Student: The target is an RNA polymerase sigma-70 region 2 domain-containing protein from Exiguobacterium.

Its sequence is: MDDQAIIDLYWRRSERAIEATAQKYGGYCHTISYNILNSREDADECVNDTYMKAWQAIPPTRPSRLAAYLAKLVRNVSLHKYEKANAKKRGAGQVPLIVSELEHCLASSVATDSEVVELLNDFLAQLSQETRQIFMGRYFHFQSIKDIAKMRQVSESKVKMVLLRTRNDLKQMLEAEGVAL

The starting minibinder is: MLTSDEKVEEIVDIQQDTIRDYGYGRPRPDADDAIKGGPPPPEDFVRIEAEVEAGIAEVLADSDDDEAAEVRRYARVGTIAMLAFLLAYARARR

This is the structural model for those sequences.
């Protein structure tokens, strides 16, 4: 069944819409949720919640790309669940908490993974709070320059300049430690 | 015509979009979420890298070899930072 036919089922308020969505996209949604939550049970719950949110939003929403729409919903639901479960771990936090999250992280996908983590943590700890927040907004939170500028109440030119300088500083440190670029 | 720094930022956007399209990374700030997803598995890593490389080639189509090499080095710094954060986030969840 193509995506527009599935969306038409939602618009007609047919409960078959949920079944059709699950048949075509259930595995896709589950993979996204499982990669976030690392729990089959939690992923199953989030996928079901995703179907309910789609049911409530369509209509009047009419997604042009149903797969992308569902991916956004299931990521949203899964990240909210993850954030609630992990907010307590970070609730005692301050700027060191963000650095502490990095210390808890890195899969060993490269022989120098733990070395790169330590270099990055040391680098971040030496930055001013403003510079660190701009850099993490770009590379940790996947924010655009425009969004960072809005959130930090600074110009886009300021954000670009900070990012340029900080990238250069990180490049120099990585090269000094022998990381191939 | 983009400056070298603007080309680096364009490549960062391509990486973010590609990582998100595969279901990883944090959603855009205009979304409901503020936290990152887990790292891509090795198979998706390879696919993501191939798609990002195609986008990089397009961004650098009007660049000479010296500019292209320098832009790629700065883009790789961002790639390393981005992937380290995603891996760090995934380990924190395990």
């Amino acid at each position: 069944m193509d995506d527009q036919a599935i969306i038409d089922l939602y618009w007609r308020r047919s409960e078959r819409a949920i079944e059709a969505t699950a048949q075509k996209y259930g595995g896709y949604c589950h993979t996204i949720s499982y990669n976030i939550l690392n729990s089959r049970e939690d992923a199953d719950e989030c996928v079901n919640d995703t179907y309910m949110k789609a049911w409530q939003a369509i209509p009047p929403t009419r997604p042009s790309r149903l797969a992308a729409y569902l991916a956004k919903l299931v990521r949203n639901v899964s990240l909210h669940k993850y954030e609630k479960a992990n907010a307590k771990k970070r609730g005692a936090g301050q700027v060191p908490l963000i650095v502490s999250e990095l210390e808890h992280c890195l899969a060993s996908s490269v022989a120098t993974d733990s070395e790169v983590v330590e270099l990055l943590n040391d680098f971040l700890a030496q930055l001013s709070q403003e510079t660190r927040q701009i850099f993490m907004g770009r590379y940790f939170h996947f924010q655009s320059i425009k969004d960072i500028a809005k959130m930090r109440q600074v110009s886009e030119s300021k954000v670009k300049m900070v990012l340029l300088r900080t990238r250069n500083d990180l490049k120099q440190m990585l090269e000094a430690e022998g990381v191939a670029l | 015509m983009l400056t070298s720094d603007e080309k680096v930022e364009e490549i960062v956007d391509i990486q973010q979009d590609t990582i998100r399209d595969y279901g990883y990374g944090r959603p855009r700030p205009d979304a409901d979420d503020a936290i990152k997803g887990g790292p891509p598995p090795p198979e998706d890593f390879v696919r993501i890298e191939a798609e990002v490389e195609a986008g990089i080639a397009e961004v650098l189509a009007d660049s000479d070899d010296d500019e292209a090499a320098e832009v790629r080095r700065y883009a790789r710094v961002g790639t390393i930072a981005m992937l380290a954060f995603l891996l760090a986030y995934a380990r924190a969840r395990r």

Tutor: Every structure and effect on binding here is a computer prediction, not a measurement.

Student: Does the A81→W variant show enhanced affinity over the starting design?

Tutor: No, predicted affinity is greatly diminished. The binder's A81, in helix 3, nestles against target F135 and Y139. With tryptophan, no reliable complex emerges, probably because its large ring cannot fit where a methyl group sits.

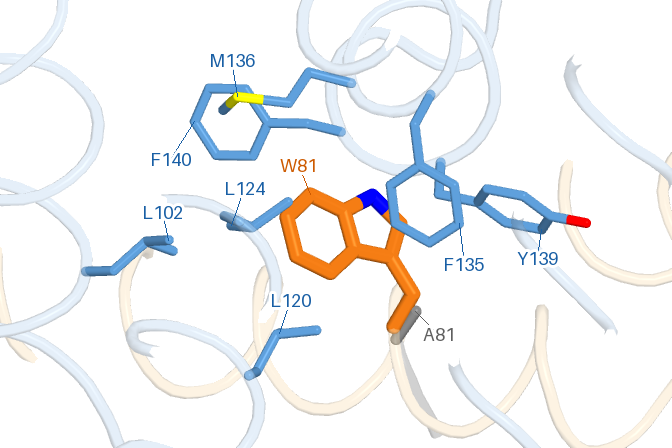
A81→W overlaid on the earlier complex, with the old side chain gray, the new one orange, and target residues including F135 and Y139 blue. Throughout, dashed lines are the polar contacts of just the one model drawn; a bond that most other predictions lack is treated as absent in the text.

Student: Is the binder improved by G25→F + G78→Q?

Tutor: It appears not; modelled binding worsens sharply. G25, in a binder loop, grazes target F142, while G78, in helix 3, grazes target Y139. The variant cannot be placed with confidence. Either new side chain might crowd the interface, or the loop might need glycine's flexibility.

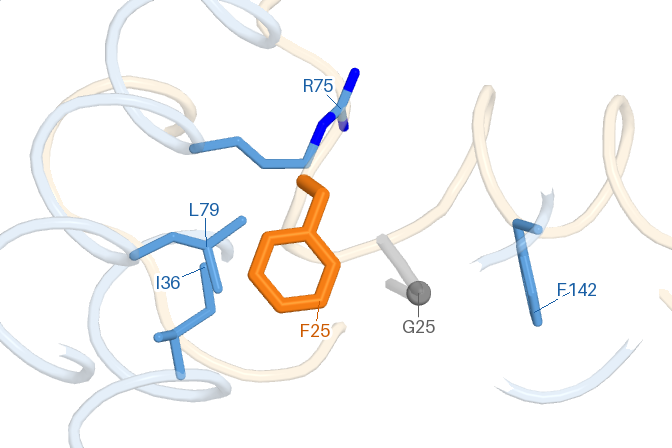
G25→F overlaid on the earlier complex, with target I36, R75, L79 and F142.

Student: How does D5→S + F85→R bind compared with the working design?

Tutor: It is predicted to bind far more weakly, with no dependable arrangement. The binder's D5, in helix 1, normally forms a salt bridge with target R167. Its F85, in helix 3, lies among hydrophobic target residues including L120, L124, F135 and F140. Burying a charge there is probably costly, though losing the bridge may also matter.

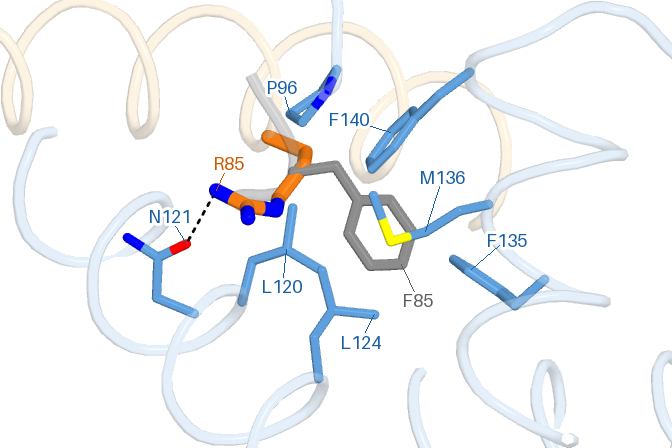
F85→R with target residues including L120, L124, F135 and F140.

Student: Does D13→W + D33→N + A34→S enhance affinity?

Tutor: No, computed affinity is diminished. The binder's D13, in helix 1, pairs with target R138, whereas tryptophan meets target R65 and A68 as the binder shifts. Binder R20 also loses its hydrogen bond to the backbone of target F142. Positions 33 and 34 make little contact before or after, so I suspect the lost charge pair, without proof.

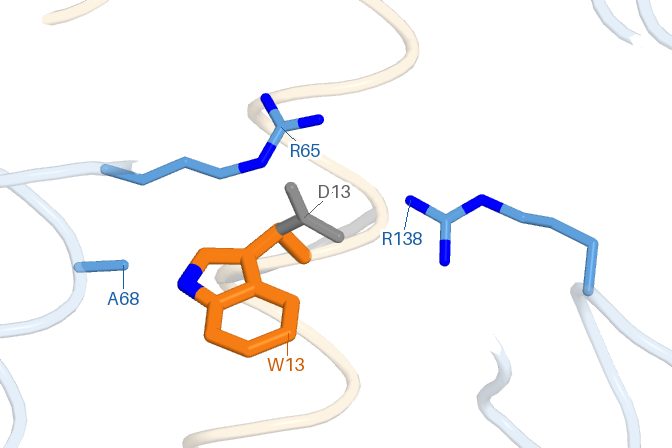
D13→W with target R65, A68 and R138, the old binder overlaid on the new complex.

Student: Is the binder improved by V8→D + R73→K + A92→Y?

Tutor: It appears not; predicted binding is much worse, and no trustworthy complex forms. In the working design, helix 1's V8 rests against target R167. In helix 3, R73 meets target K171 and L181, and A92 skims target residues including H104 and C105. Aspartate sacrifices nonpolar contact and tyrosine adds bulk, but their effects cannot be separated.

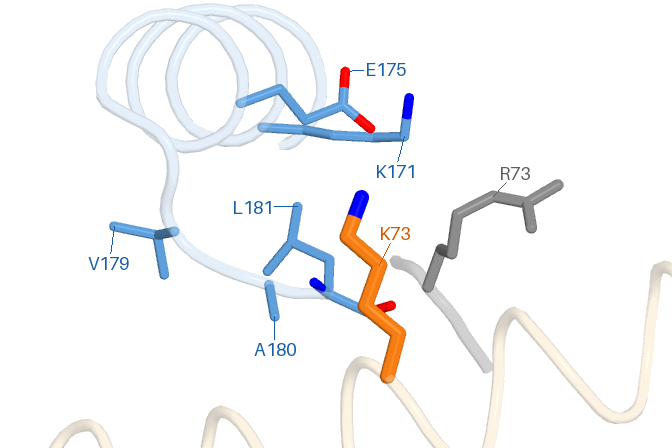
R73→K overlaid on the earlier complex, with target residues including K171, E175 and L181.

Student: How does R26→Y + R91→H compare?

Tutor: It is expected to bind about as the working design does, so neither substitution stays. In the binder's loop, Y26 keeps contact with target F140 and removes a positive charge near target R90, but loses a hydrogen bond to target H141. Those effects may cancel. In helix 3, H91 touches target C105 just as arginine does.

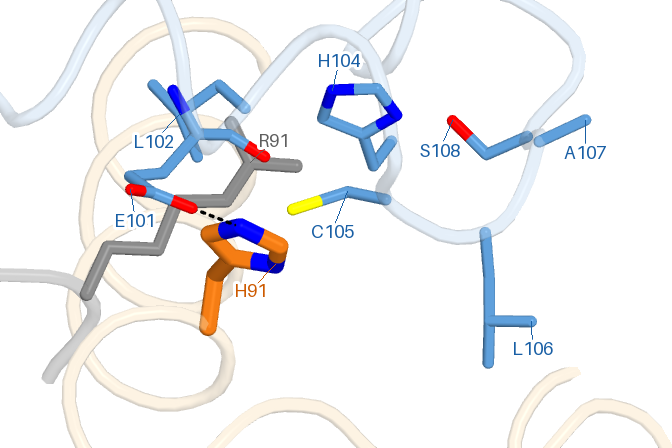
R91→H with target residues including H104, C105 and L106.

Student: Does G78→A + Y89→E show enhanced affinity?

Tutor: Yes, predicted affinity is enhanced, and both helix 3 substitutions enter the working design. A78 sits against target Y139, which glycine hardly reaches, while E89 retains tyrosine's contact with target F140. The binder shifts, its Q16 gaining a hydrogen bond to target R138 and its R26 reaching target F142. The added methyl plausibly fills a small gap, though either substitution could be responsible.

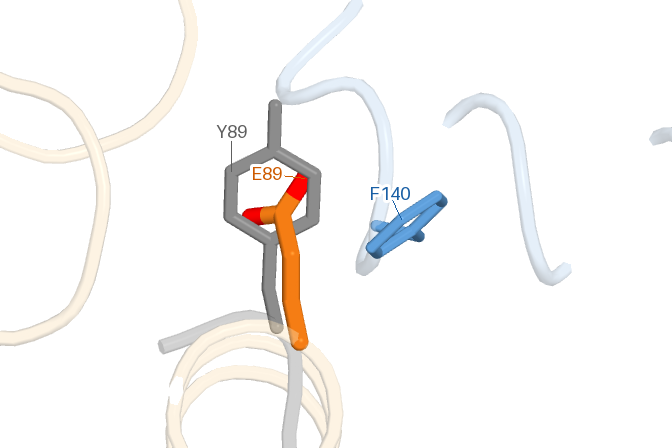
Y89→E with target F140, the old binder overlaid on the new complex.

Student: Is this binder improved by Q16→I?

Tutor: It appears not; modelled binding hardly changes, and glutamine stays. The binder's Q16, in helix 1, hydrogen-bonds to target R138 and leans on target F142. Isoleucine keeps only the F142 contact, suggesting that those hydrogen bonds are dispensable here.

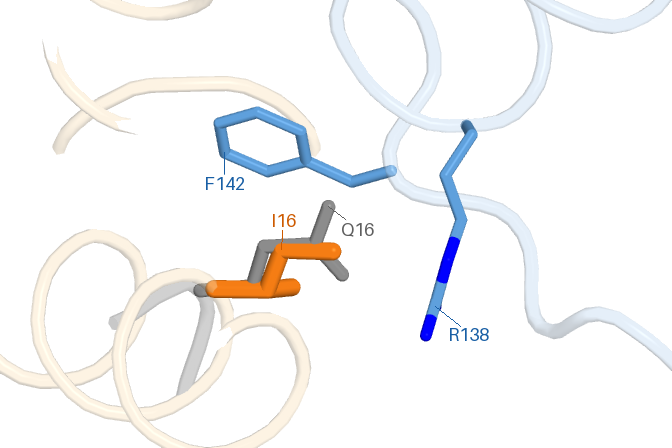
Q16→I with target R138 and F142, the old binder overlaid on the new complex.

Student: How does Q16→L + F45→L bind by comparison?

Tutor: Far more weakly, according to the prediction. Binder L16 touches target R138 and F142 without the hydrogen bonds. In helix 2, F45 lies against target L102 and L106, whereas leucine makes no lasting contact. Since isoleucine at 16 is tolerated, losing the aromatic ring seems the likelier cause, although leucine at 16 could behave differently.

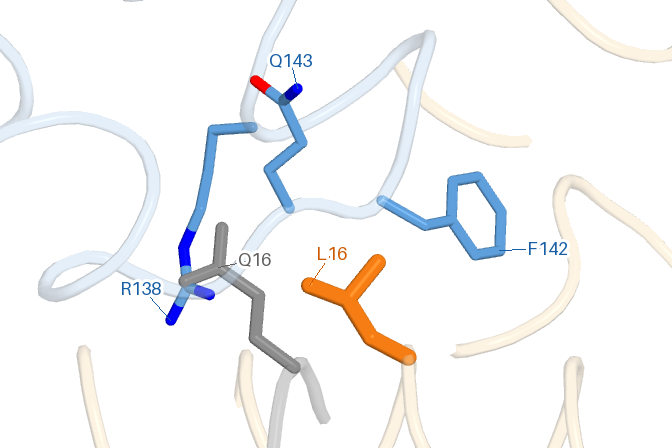
Q16→L with target R138, F142 and Q143.

Student: Does R26→P enhance affinity over the working design?

Tutor: Yes, computed affinity is enhanced, and proline is carried forward. This binder loop position gives up target F140 but keeps H141 and F142 as the binder shifts. The contacts alone don't explain the gain; proline may stiffen the loop in a useful shape.

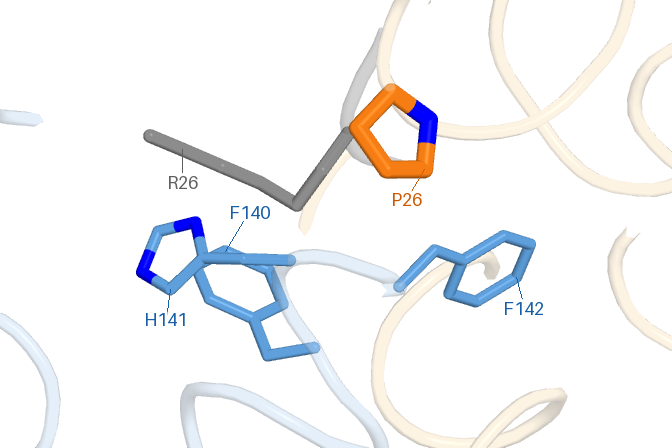
R26→P with target F140, H141 and F142.

Student: Is this binder improved by Q16→I + R94→Y?

Tutor: It appears not; predicted binding worsens. Binder I16 again keeps target F142 and loses the hydrogen bonds to R138. The binder's terminal R94 forms a salt bridge with target E83, while tyrosine finds no stable partner. Q16→I alone is neutral in the earlier background, so the cost may come from introducing tyrosine or from the combination.

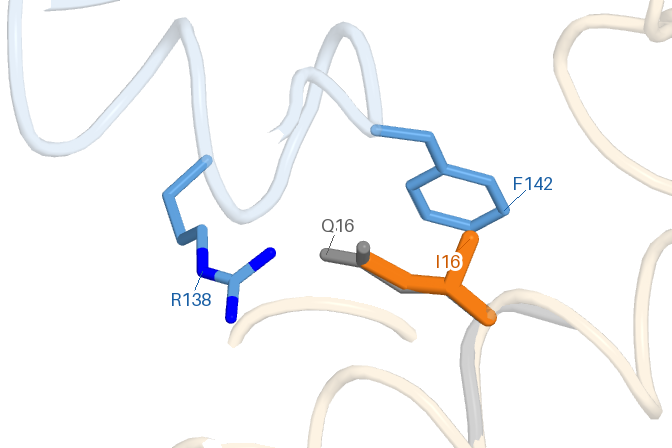
Q16→I with target R138 and F142, the old binder overlaid on the new complex.

Student: How does P42→E + R94→N compare?

Tutor: Its modelled binding roughly matches the working design, which stays. Binder position 42, in helix 2, loses contact with target R75, and position 94 loses the bridge to target E83. Neither seems essential, so that bridge alone probably doesn't explain the tyrosine design's decline.

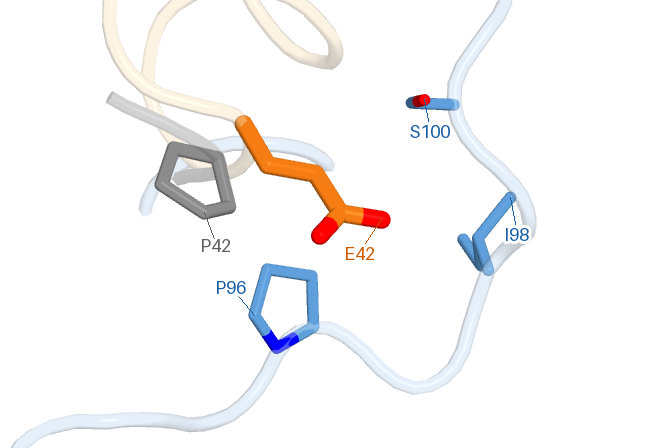
P42→E with target P96, I98 and S100, the old binder overlaid on the new complex.

Student: Does R91→S show enhanced affinity?

Tutor: No, predicted affinity is comparable, so arginine remains. The binder's R91, near the end of helix 3, now only brushes target Y82 and N86, and serine has no persistent contact. There seems little to lose here.

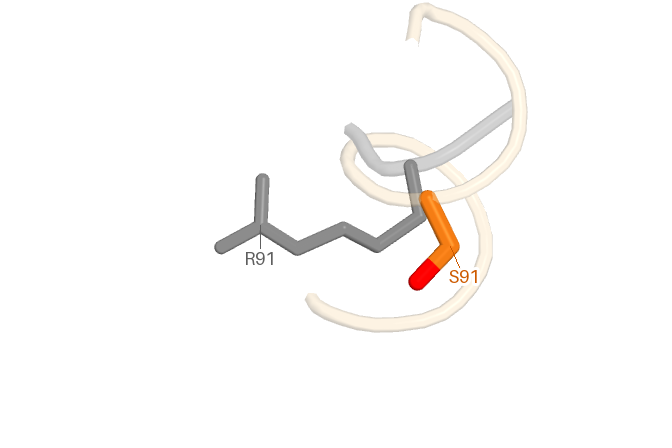
R91→S, the old binder overlaid on the new complex, with no target residue close enough to draw.

Student: Is the binder improved by R47→Q + Y74→N + L86→M?

Tutor: It appears so; computed binding strengthens, and all three are kept. In helix 3, Y74 lies along target R167, N168 and K171 and hydrogen-bonds to N168, whereas asparagine hydrogen-bonds to K171. Binder M86 reaches target V99 and L102, where leucine has no regular partner; its flexible nonpolar chain may suit that patch. Position 47, in helix 2, makes no consistent contact either way. The binder also shifts, gaining contacts such as its Q15 with target L106 and losing others, so no single substitution earns the credit.

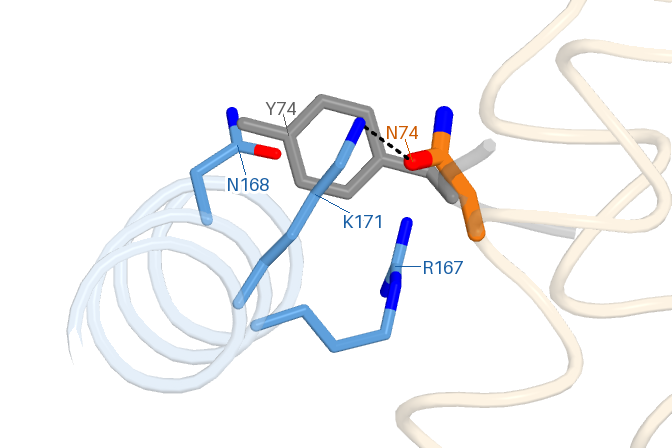
Y74→N with target R167, N168 and K171.

Student: How does G37→E + E49→W bind compared with that working design?

Tutor: About equally in the prediction, so neither is adopted. Binder loop position 37 loses a glancing contact with target R90, and position 49, in helix 2, trades target C105 for L102. Binder R76 gains a salt bridge to target E101 while binder D5 loses its bridge to target R167, so gains and losses may balance.

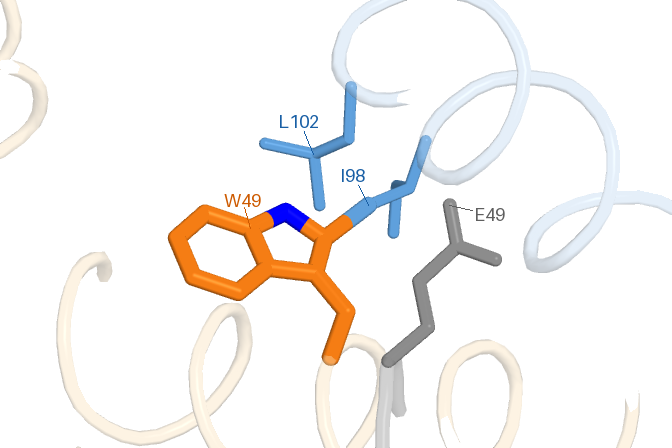
E49→W with target I98 and L102, the old binder overlaid on the new complex.

Student: Which design is best overall?

Tutor: The one carrying R26→P + R47→Q + Y74→N + G78→A + L86→M + Y89→E, which is predicted to bind far better than the start.

Its sequence is: MLTSDEKVEEIVDIQQDTIRDYGYGPPRPDADDAIKGGPPPPEDFVQIEAEVEAGIAEVLADSDDDEAAEVRRNARVATIAMLAFMLAEARARR

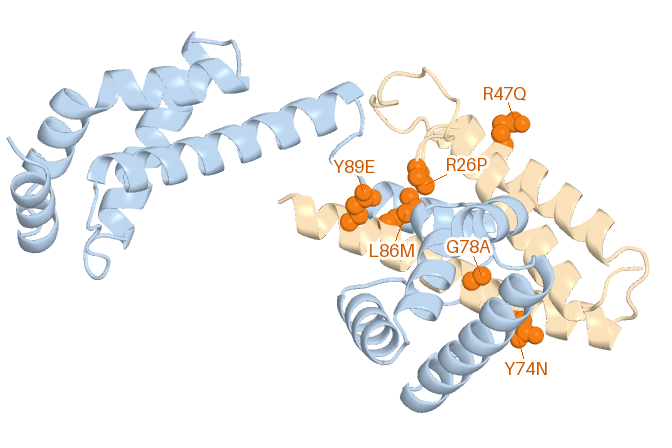
The whole final complex, with the target pale blue, the binder pale orange, and side chains that differ from the start as orange spheres.

Student: What does this target want from a binder?

Tutor: The predictions favor a closely fitted nonpolar face on helix 3: small A78 and A81 against target Y139 and F135, aromatic F85 in the hydrophobic pocket, and M86 beside target V99 and L102. Helix 2's aromatic F45 also appears worth keeping. On helix 1, they favor acidic D5, E9 and D13 facing target R138 and R167, and in the loop, proline at 26 beside target H141 and F142.

Binder positions 16, 42, 49 and 91 tolerate some change without predicted gain. Avoid bulk at 81 and, less certainly because those substitutions come in combinations, a long side chain at 78, charge at 85, a smaller residue at 45, or removing helix 1's target-facing acids.